The target is the sulfurtransferase complex subunit TusB from Endozoicomonadaceae.

Target sequence: MAILHLINKPGEPINLCQRTLTSGDGILLLEDGIYLLNSNTSLLSTLTENHSIYFLDNDHRARGTLVHVKNIIAVDYAQFVDLTICYDHVISWF

Starting nanobody, numbered sequentially along the chain: DVQLVESGGGLVQPGGSLRLSCAASESIFRSKLMAWYRQGPGEQRELVAVISKRGTALYADSVKGRFTISRDNAKNMVYLLMSNLRPEDTAVYYCNRPYREPWGQGTQVTVSS

This is the structural model for those sequences.
Amino acid sequence: MAILHLINKPGEPINLCQRTLTSGDGILLLEDGIYLLNSNTSLLSTLTENHSIYFLDNDHRARGTLVHVKNIIAVDYAQFVDLTICYDHVISWF
Amino acid sequence: DVQLVESGGGLVQPGGSLRLSCAASESIFRSKLMAWYRQGPGEQRELVAVISKRGTALYADSVKGRFTISRDNAKNMVYLLMSNLRPEDTAVYYCNRPYREPWGQGTQVTVSS
Repeated sequence: MAILHLINKPGEPINLCQRTLTSGDGILLLEDGIYLLNSNTSLLSTLTENHSIYFLDNDHRARGTLVHVKNIIAVDYAQFVDLTICYDHVISWF
Repeated sequence: DVQLVESGGGLVQPGGSLRLSCAASESIFRSKLMAWYRQGPGEQRELVAVISKRGTALYADSVKGRFTISRDNAKNMVYLLMSNLRPEDTAVYYCNRPYREPWGQGTQVTVSS
């Protein structure tokens, strides 16, 4: 069973999400969660070792963030929708 | 019976192309997502591309526009077409379900002039 975890803001949501992560789970950053790309690069780099990390490209461009974390995946809205179908469950950490 | 067999690697010049193949047992191929990873010397295994069962392909930024992932659900095969290869693409390439044991032996790709 694989879960897609949605993170829409910085702060505690990513920390709470980490407690529930299991093998094969994915993480998707959207809205203000995009700022984690700059504020939490060390954490995200560690998470990529065992989890797919995605970010909504439109939200990234709207905020002008920089992507320094290696091997995370930009997605558009259509790809985001398909990902929600590909995981067994979706959990929002809003 | 859990099998992952990667093939198609080799030595190629910069700018060249290779097509990698992955044969997966049916139990592995039932996964809604299949992916290609690579591991360079002294590095951790890193995600290269992901493909959904419906054929939606996603790519790491370093390979976008140069690599194409595809799958044949009837044959339980996943492919990675690599074009415009660079020395930094040198690695052992693996296919799998996202971040799940077991892993195959991988296939070596070496890009060198």

Every structure here is a computed model and every binding outcome a prediction drawn from it, not a measurement.

## Mutant 1

The binder's Lys32, in CDR1, rests against target Cys86 and forms a salt bridge with Asp88. Lys32→Tyr is predicted to impair binding relative to the starting design, which remains the reference. Tyrosine still touches Cys86, but its neutral ring cannot replace the charge pair, the likely cost.

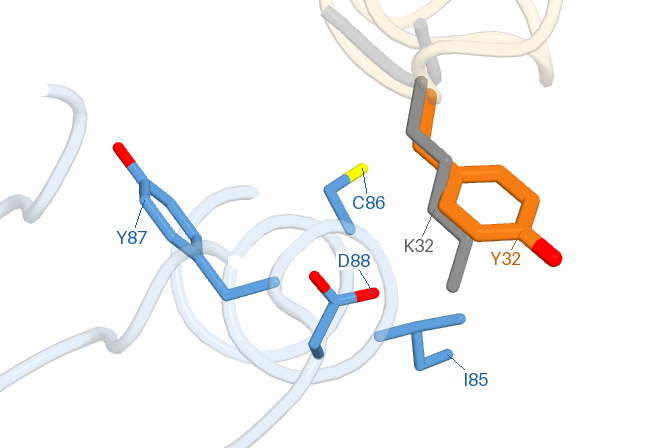
Lys32→Tyr beside target Cys86 and Asp88, with the old side chain gray, the new one orange and target residues blue. Dashes in these pictures mark polar contacts in a single prediction; the text goes by what most predictions agree on, which may be fewer bonds.

## Mutant 2

Leu58→Phe changes a CDR2 residue lying on a largely hydrophobic target patch: Tyr54, Ile73, Val75, Gln79 and Leu83. Predicted binding is essentially unchanged, and the reference stays. Phenylalanine covers the same patch apart from Tyr54, suggesting room for another nonpolar shape.

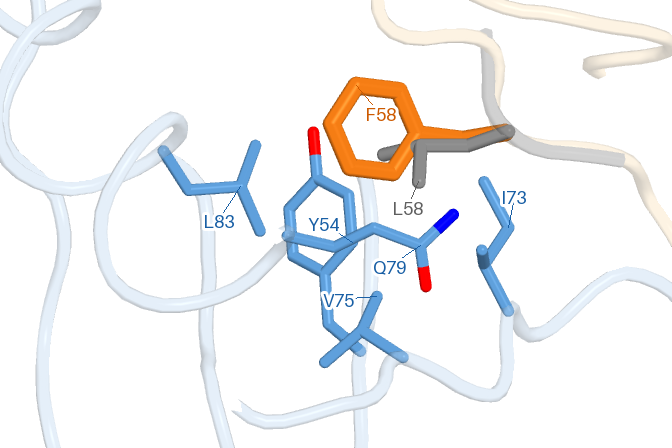
Leu58→Phe among target Tyr54, Ile73, Val75, Gln79 and Leu83.

## Mutant 3

This mutant combines Ser52→Val, Leu58→Arg and Tyr99→Thr. Binder Ser52 hydrogen-bonds to target Asp82, and Leu58 covers the hydrophobic patch. Tyr99, in CDR3, lies along target Glu49 to Ser52 and hydrogen-bonds to Ser23 and Thr48.

It comes out far behind in the prediction, with no reliable placement on the target. A lost hydroxyl, a charge on the patch and a missing ring could each contribute.

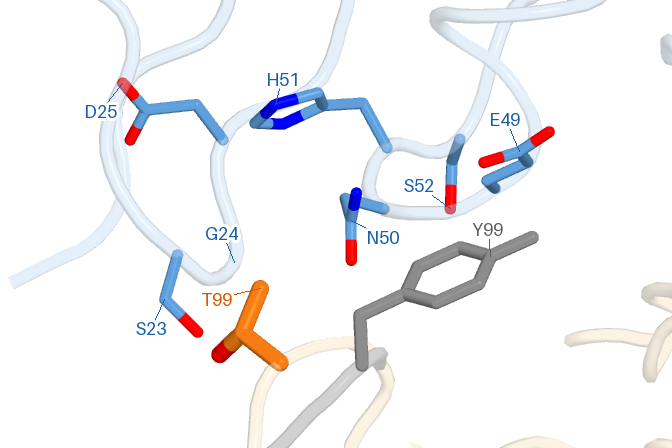
Tyr99→Thr, overlaid on the reference pose, near target Ser23 and Glu49 to Ser52.

## Mutant 4

Ser52→Glu and Thr56→Asp replace CDR2 residues that hydrogen-bond to target Asp82, Thr56 also touching Gln79. Pro98→Val alters a CDR3 residue grazing target Gly24 and Ser52.

Predicted binding is much weaker, and the model settles on no convincing complex. Repulsion between the new carboxylates and Asp82 is a plausible cause, though untested separately.

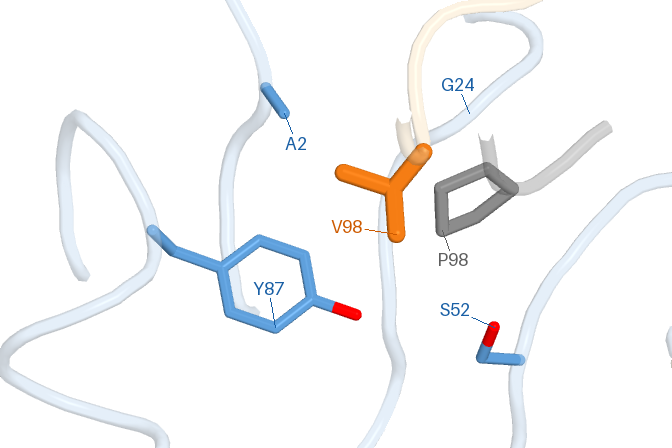
Pro98→Val near target Gly24 and Ser52.

## Mutant 5

Here Leu33→Phe joins Ala57→Ser and Leu58→His. Leu33, in CDR1, sits against target Cys86 and Tyr87, Ala57 brushes Gln79, and Leu58 occupies the hydrophobic patch.

The mutant is far less likely to bind, by the model, and its pose is uncertain. Crowding at 33 or polarity at 58 may be responsible.

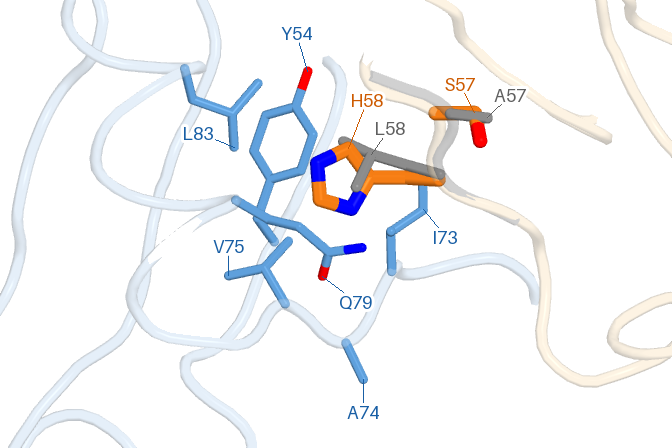
Leu58→His and Ala57→Ser, overlaid on the reference pose, near target Ile73, Val75, Gln79 and Leu83.

## Mutant 6

The mutations are Leu33→Tyr, Tyr59→His and Tyr99→Gly. Leu33 meets target Cys86 and Tyr87, Tyr59 only skims Ile73, and Tyr99 lines the stretch from Glu49 to Ser52.

Together they are predicted to impair binding severely, leaving no dependable pose. Glycine strips away a broad contact surface, although the larger residue at 33 may also matter.

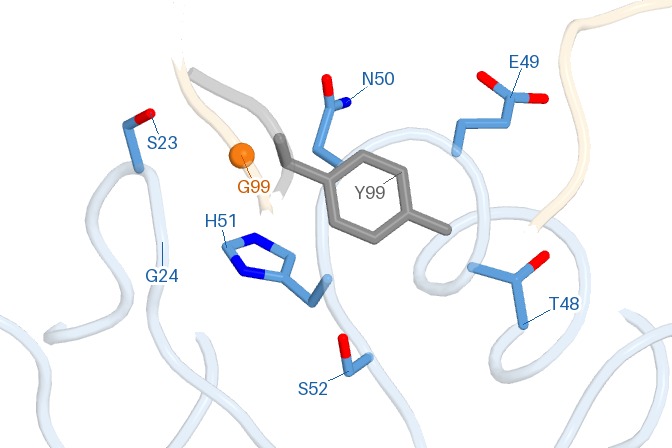
Tyr99→Gly, overlaid on the reference pose, near target Ser23 and Thr48 to Ser52.

## Mutant 7

Arg54→Tyr replaces a CDR2 residue salt-bridged to target Asp82. It comes with Tyr59→Ala, at the edge of target Ile73, and Tyr99→Trp, along Glu49 to Ser52.

The mutant comes out ahead in the prediction and becomes the reference, carrying all three mutations forward. Binder Tyr54 lies against target Asp82, Ile85 and Cys86, while Ala59 remains marginal. Trp99 keeps the packing and the backbone bond to target Ser23, exchanging the hydrogen bond to Thr48 for one to Ser52. Broader aromatic contact may explain the gain, but no mutation is isolated.

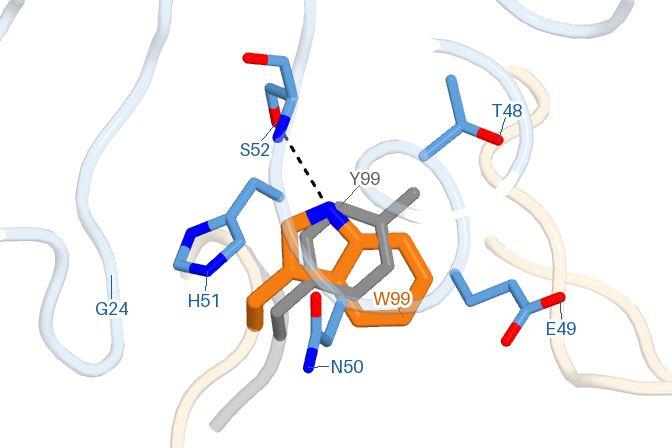
Tyr99→Trp beside target Thr48 to Ser52.

## Mutant 8

Ser52→Gly and Tyr54→Gly remove binder side chains that meet target Asp82, the tyrosine also reaching Ile85 and Cys86. Arg100→Met changes a CDR3 residue resting on target Gly24.

Predicted binding is weaker. Gly52 only grazes target Cys86, Gly54 makes no lasting contact, and Met100 shifts to Ser23. Binder Lys32 regains its salt bridge to target Asp88, apparently too little to offset the thinner CDR2 contact.

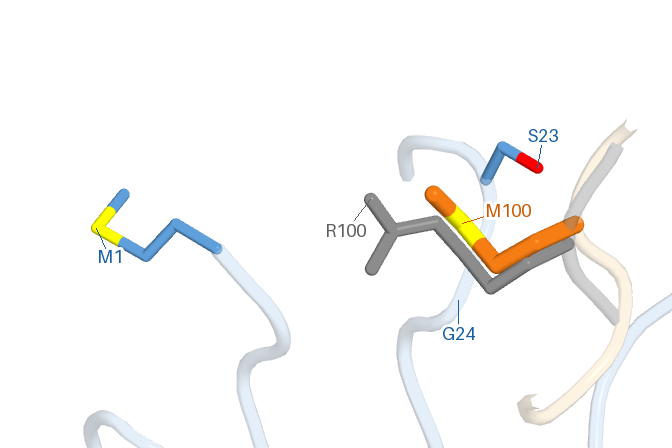
Arg100→Met near target Met1, Ser23 and Gly24.

## Mutant 9

Leu33→Ile, Thr56→Arg and Pro98→Val are made together. Leu33 contacts target Cys86 and Tyr87, Thr56 touches Gln79 and hydrogen-bonds to Asp82, and Pro98 skims Gly24 and Ser52.

The mutant falls far behind in the prediction. With no trustworthy pose, contacts cannot identify the cause.

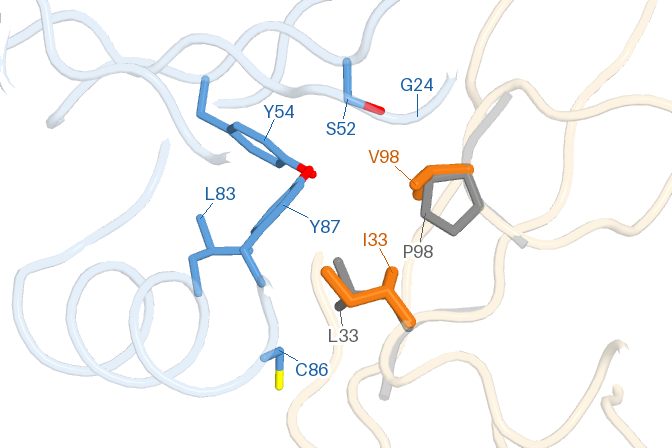
Leu33→Ile and Pro98→Val near target Gly24, Ser52, Cys86 and Tyr87.

## Mutant 10

Tyr54→Arg restores the starting residue where the binder's ring meets target Asp82, Ile85 and Cys86. Alongside are Thr56→Ile, at the hydrogen bond to Asp82, and Ala59→His, just touching target Ile73.

This mutant is less likely to bind, by the model. Arg54 touches only target Ile85, without its former salt bridge, and Ile56 meets Asp82 but cannot hydrogen-bond through its side chain. His59 stays peripheral, and binder Arg100 leaves target Gly24. Poorer pairing with Asp82 probably contributes.

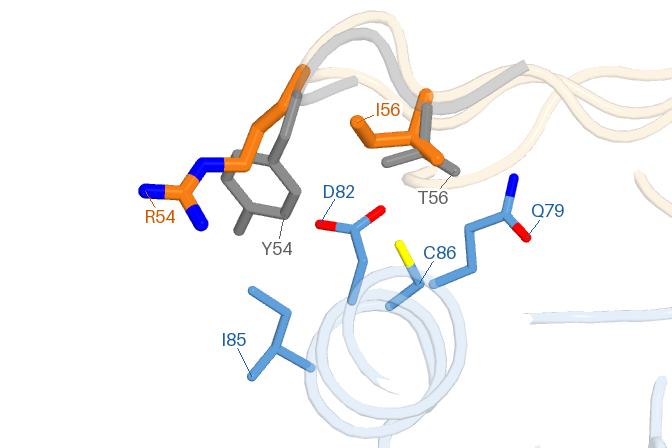
Tyr54→Arg and Thr56→Ile near target Gln79, Asp82, Ile85 and Cys86.

## Mutant 11

Thr56→Ile, facing target Gln79 and Asp82, now accompanies Pro98→Thr and Arg100→Ser, both beside target Gly24.

The combination is predicted to impair binding. Thr98 gains packing and a hydrogen bond to the Gly24 backbone, but Ser100 scarcely reaches target Ser23. Ile56 again lacks the Gln79 contact and the bond to Asp82, losses that may outweigh the gain.

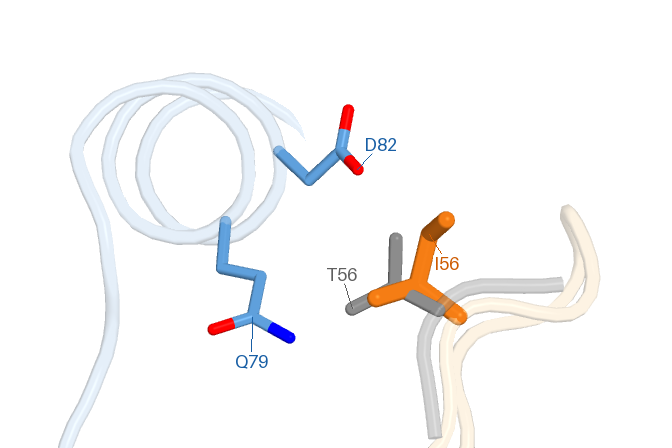
Thr56→Ile beside target Gln79 and Asp82.

## Mutant 12

Tyr54→Val alone replaces the binder ring lying on target Asp82, Ile85 and Cys86. It comes out behind in the prediction. Valine only brushes Asp82, and binder Thr56 loses target Gln79. Position 54 seems to need enough reach to cover this helix.

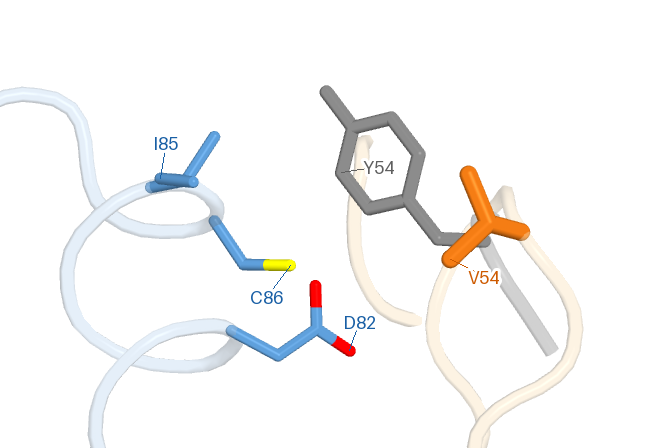
Tyr54→Val near target Asp82, Ile85 and Cys86.

## Mutant 13

This mutant carries Lys32→Val, Tyr54→Phe and Arg100→Trp. Lys32 touches target Cys86, binder Tyr54 spans Asp82, Ile85 and Cys86, and Arg100 rests on Gly24.

Predicted binding is much weaker. Val32 keeps Cys86, Phe54 keeps Ile85 and Cys86 but not Asp82, and Trp100 merely skims target Met1, Ser23 and Gly24. These modest changes do not readily explain so large a drop.

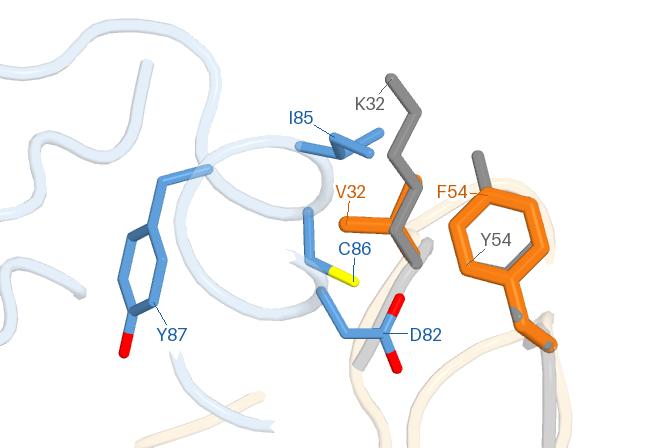
Tyr54→Phe and Lys32→Val near target Asp82, Ile85, Cys86 and Tyr87.

## Mutant 14

Thr56→Arg is the only mutation, replacing the threonine that touches target Gln79 and hydrogen-bonds to Asp82. The mutant is less likely to bind, by the model. Arginine lies along target Ala78, Gln79 and Asp82 with neither a hydrogen bond nor a salt bridge. Extra packing apparently does not compensate for the lost polar pairing.

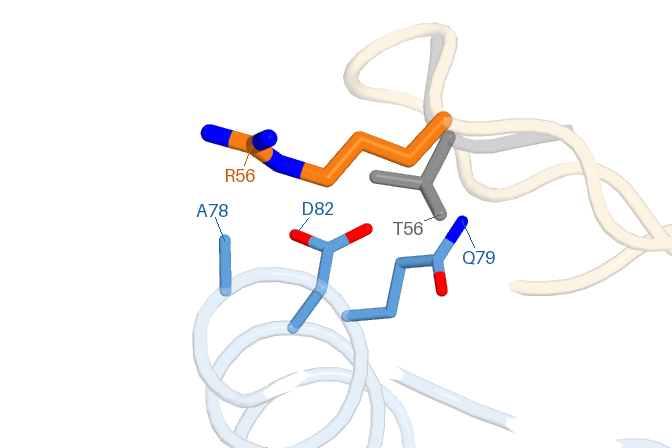
Thr56→Arg beside target Ala78, Gln79 and Asp82.

## Mutant 15

Trp99→Phe shrinks the ring that lines target Glu49 to Ser52 and hydrogen-bonds to that serine. It is predicted to impair binding. Phenylalanine retains the backbone bond to target Ser23 and the contact with Glu49 to His51, but loses Ser52 entirely. The indole's size and NH donor probably both help.

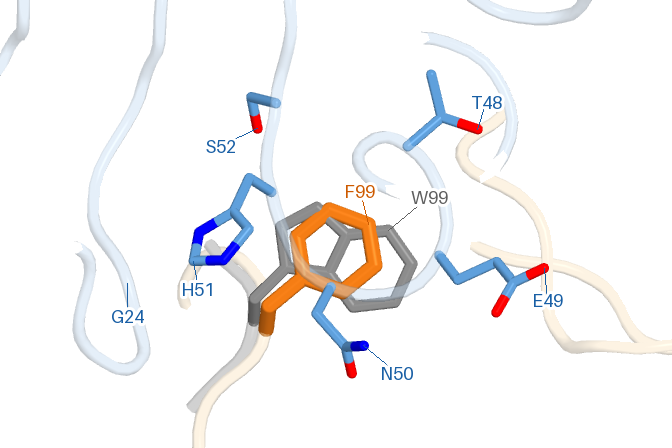
Trp99→Phe beside target Glu49 to Ser52.

## Mutant 16

Leu58→Met changes the residue on target Tyr54, Ile73, Val75, Gln79 and Leu83. Predicted binding is stronger, and this mutant becomes the reference.

Methionine covers the patch except for Tyr54. Binder Ala57 gains a backbone hydrogen bond to target Gln79, while Arg100 loosens from target Gly24. Since phenylalanine touched the same residues without benefit, methionine's flexibility may be what lets the neighboring backbone settle.

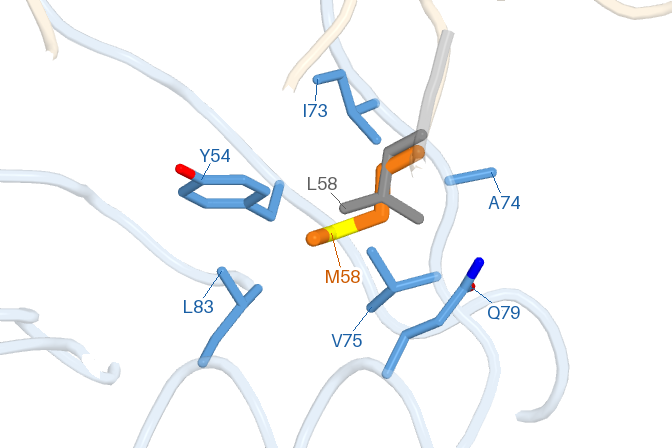
Leu58→Met among target Tyr54, Ile73, Val75, Gln79 and Leu83.

## Mutant 17

Lys32→Ile, Ala57→Gln and Trp99→Arg come together. Lys32 touches target Cys86, Ala57 bonds through its backbone to Gln79, and Trp99 covers Glu49 to Ser52.

The mutant comes out far behind in the prediction. Ile32 and Gln57 preserve their contacts. Arg99 keeps target Glu49 to His51 and bonds to the Thr48 backbone, but loses Ser23 and Ser52. Binder Gln44 gains a hydrogen bond to target Glu49, while binder Leu33, Leu47 and Val50 lose target Leu83, Ser52 and Ile73, respectively. Losing the indole may loosen the wider interface.

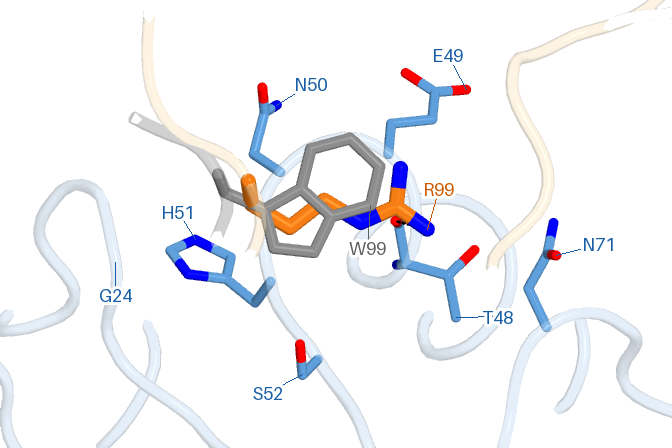
Trp99→Arg near target Thr48 to Ser52.

## Mutant 18

The mutations are Leu33→Phe, Tyr54→Ser and Arg100→Ile. Leu33 now contacts target Leu83, Cys86 and Tyr87, binder Tyr54 covers Ile85 and Cys86, and Arg100 grazes Met1, Ser23 and Gly24.

Predicted binding is far weaker, without a credible pose. Every replacement of Leu33 has ended this way, suggesting a tight fit, though each came with other mutations.

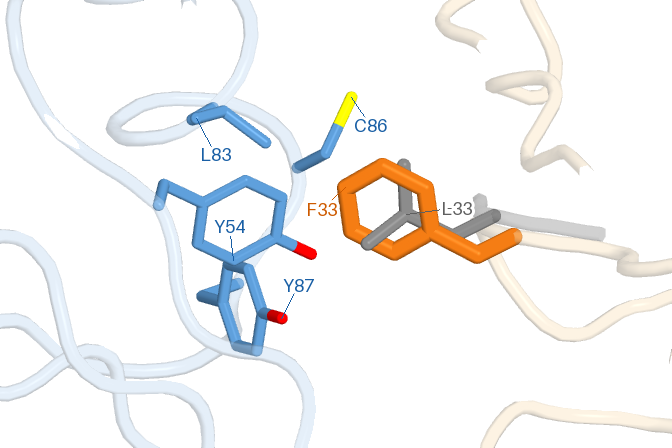
Leu33→Phe near target Tyr54, Leu83, Cys86 and Tyr87.

## Mutant 19

Thr56→Arg is combined with Ala59→Tyr and Pro98→Asp. Thr56 touches target Gln79 and hydrogen-bonds to Asp82, Ala59 skims Ile73, and Pro98 brushes Gly24 and Ser52.

The set is predicted to improve binding and becomes the reference. Arg56 lies along target Ala78, Gln79 and Asp82, this time forming a salt bridge with Asp82. Tyr59 lightly touches target Ile72 to Ala74. Binder Asp98 and Arg100 settle on target Gly24, and binder Ser52 presses against Asp82, although Trp99 loses its backbone bond to target Ser23. Arg56 alone came out behind in an earlier background, so its value probably depends on the accompanying residues, Met58 included.

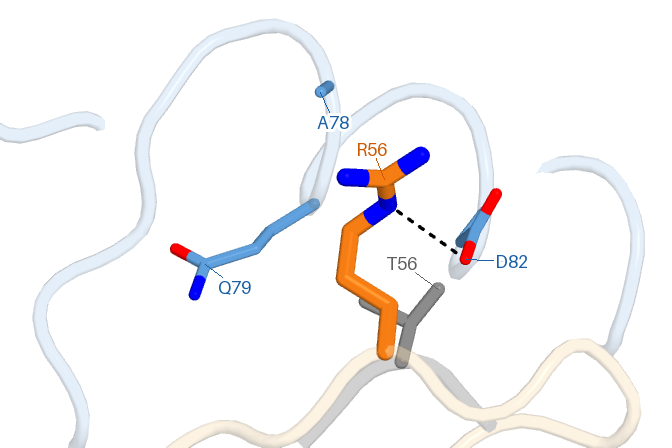
Thr56→Arg next to target Ala78, Gln79 and Asp82.

## What the predictions favor

Mutant 19 is the best design overall, far ahead of the start in the prediction and with a confidently modeled interface. It carries Arg54→Tyr, Thr56→Arg, Leu58→Met, Pro98→Asp and Tyr99→Trp, with Tyr59 restored.

Final sequence: DVQLVESGGGLVQPGGSLRLSCAASESIFRSKLMAWYRQGPGEQRELVAVISKYGRAMYADSVKGRFTISRDNAKNMVYLLMSNLRPEDTAVYYCNRDWREPWGQGTQVTVSS

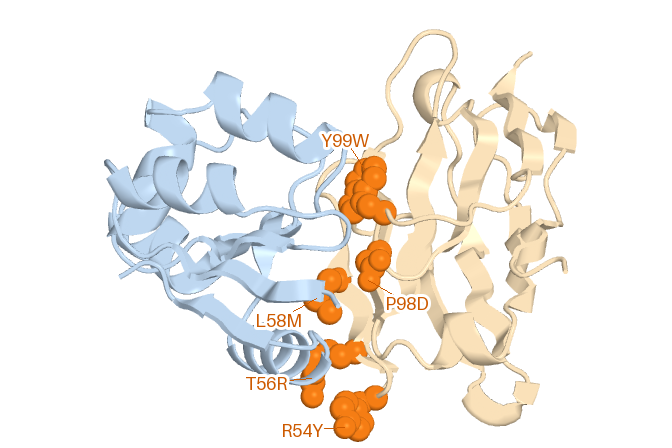
The final complex, with the target pale blue, the binder pale orange and side chains that differ from the start as orange spheres.

The predictions favor nonpolar cover for the target's Ile73, Val75 and Leu83, best supplied by flexible methionine at binder position 58, with leucine at 33 against target Leu83, Cys86 and Tyr87. Target Asp82 suits polar partners: serine at binder 52, and threonine at 56 or an arginine able to form the salt bridge. Tyrosine at binder 54 reaches target Ile85, and tryptophan at 99 offers both a broad ring and a donor for target Glu49 to Ser52. Binder Lys32 and Arg100 are worth keeping, as is the framework contact with target Glu49, Asn71 and Ile73.

The clearest changes to avoid are shrinking binder positions 54 or 99 and leaving target Asp82 without a polar partner at 56. Acids facing Asp82, polar residues at 58 and replacements for Leu33 also look unfavorable in the models, though that evidence comes only from combined mutations.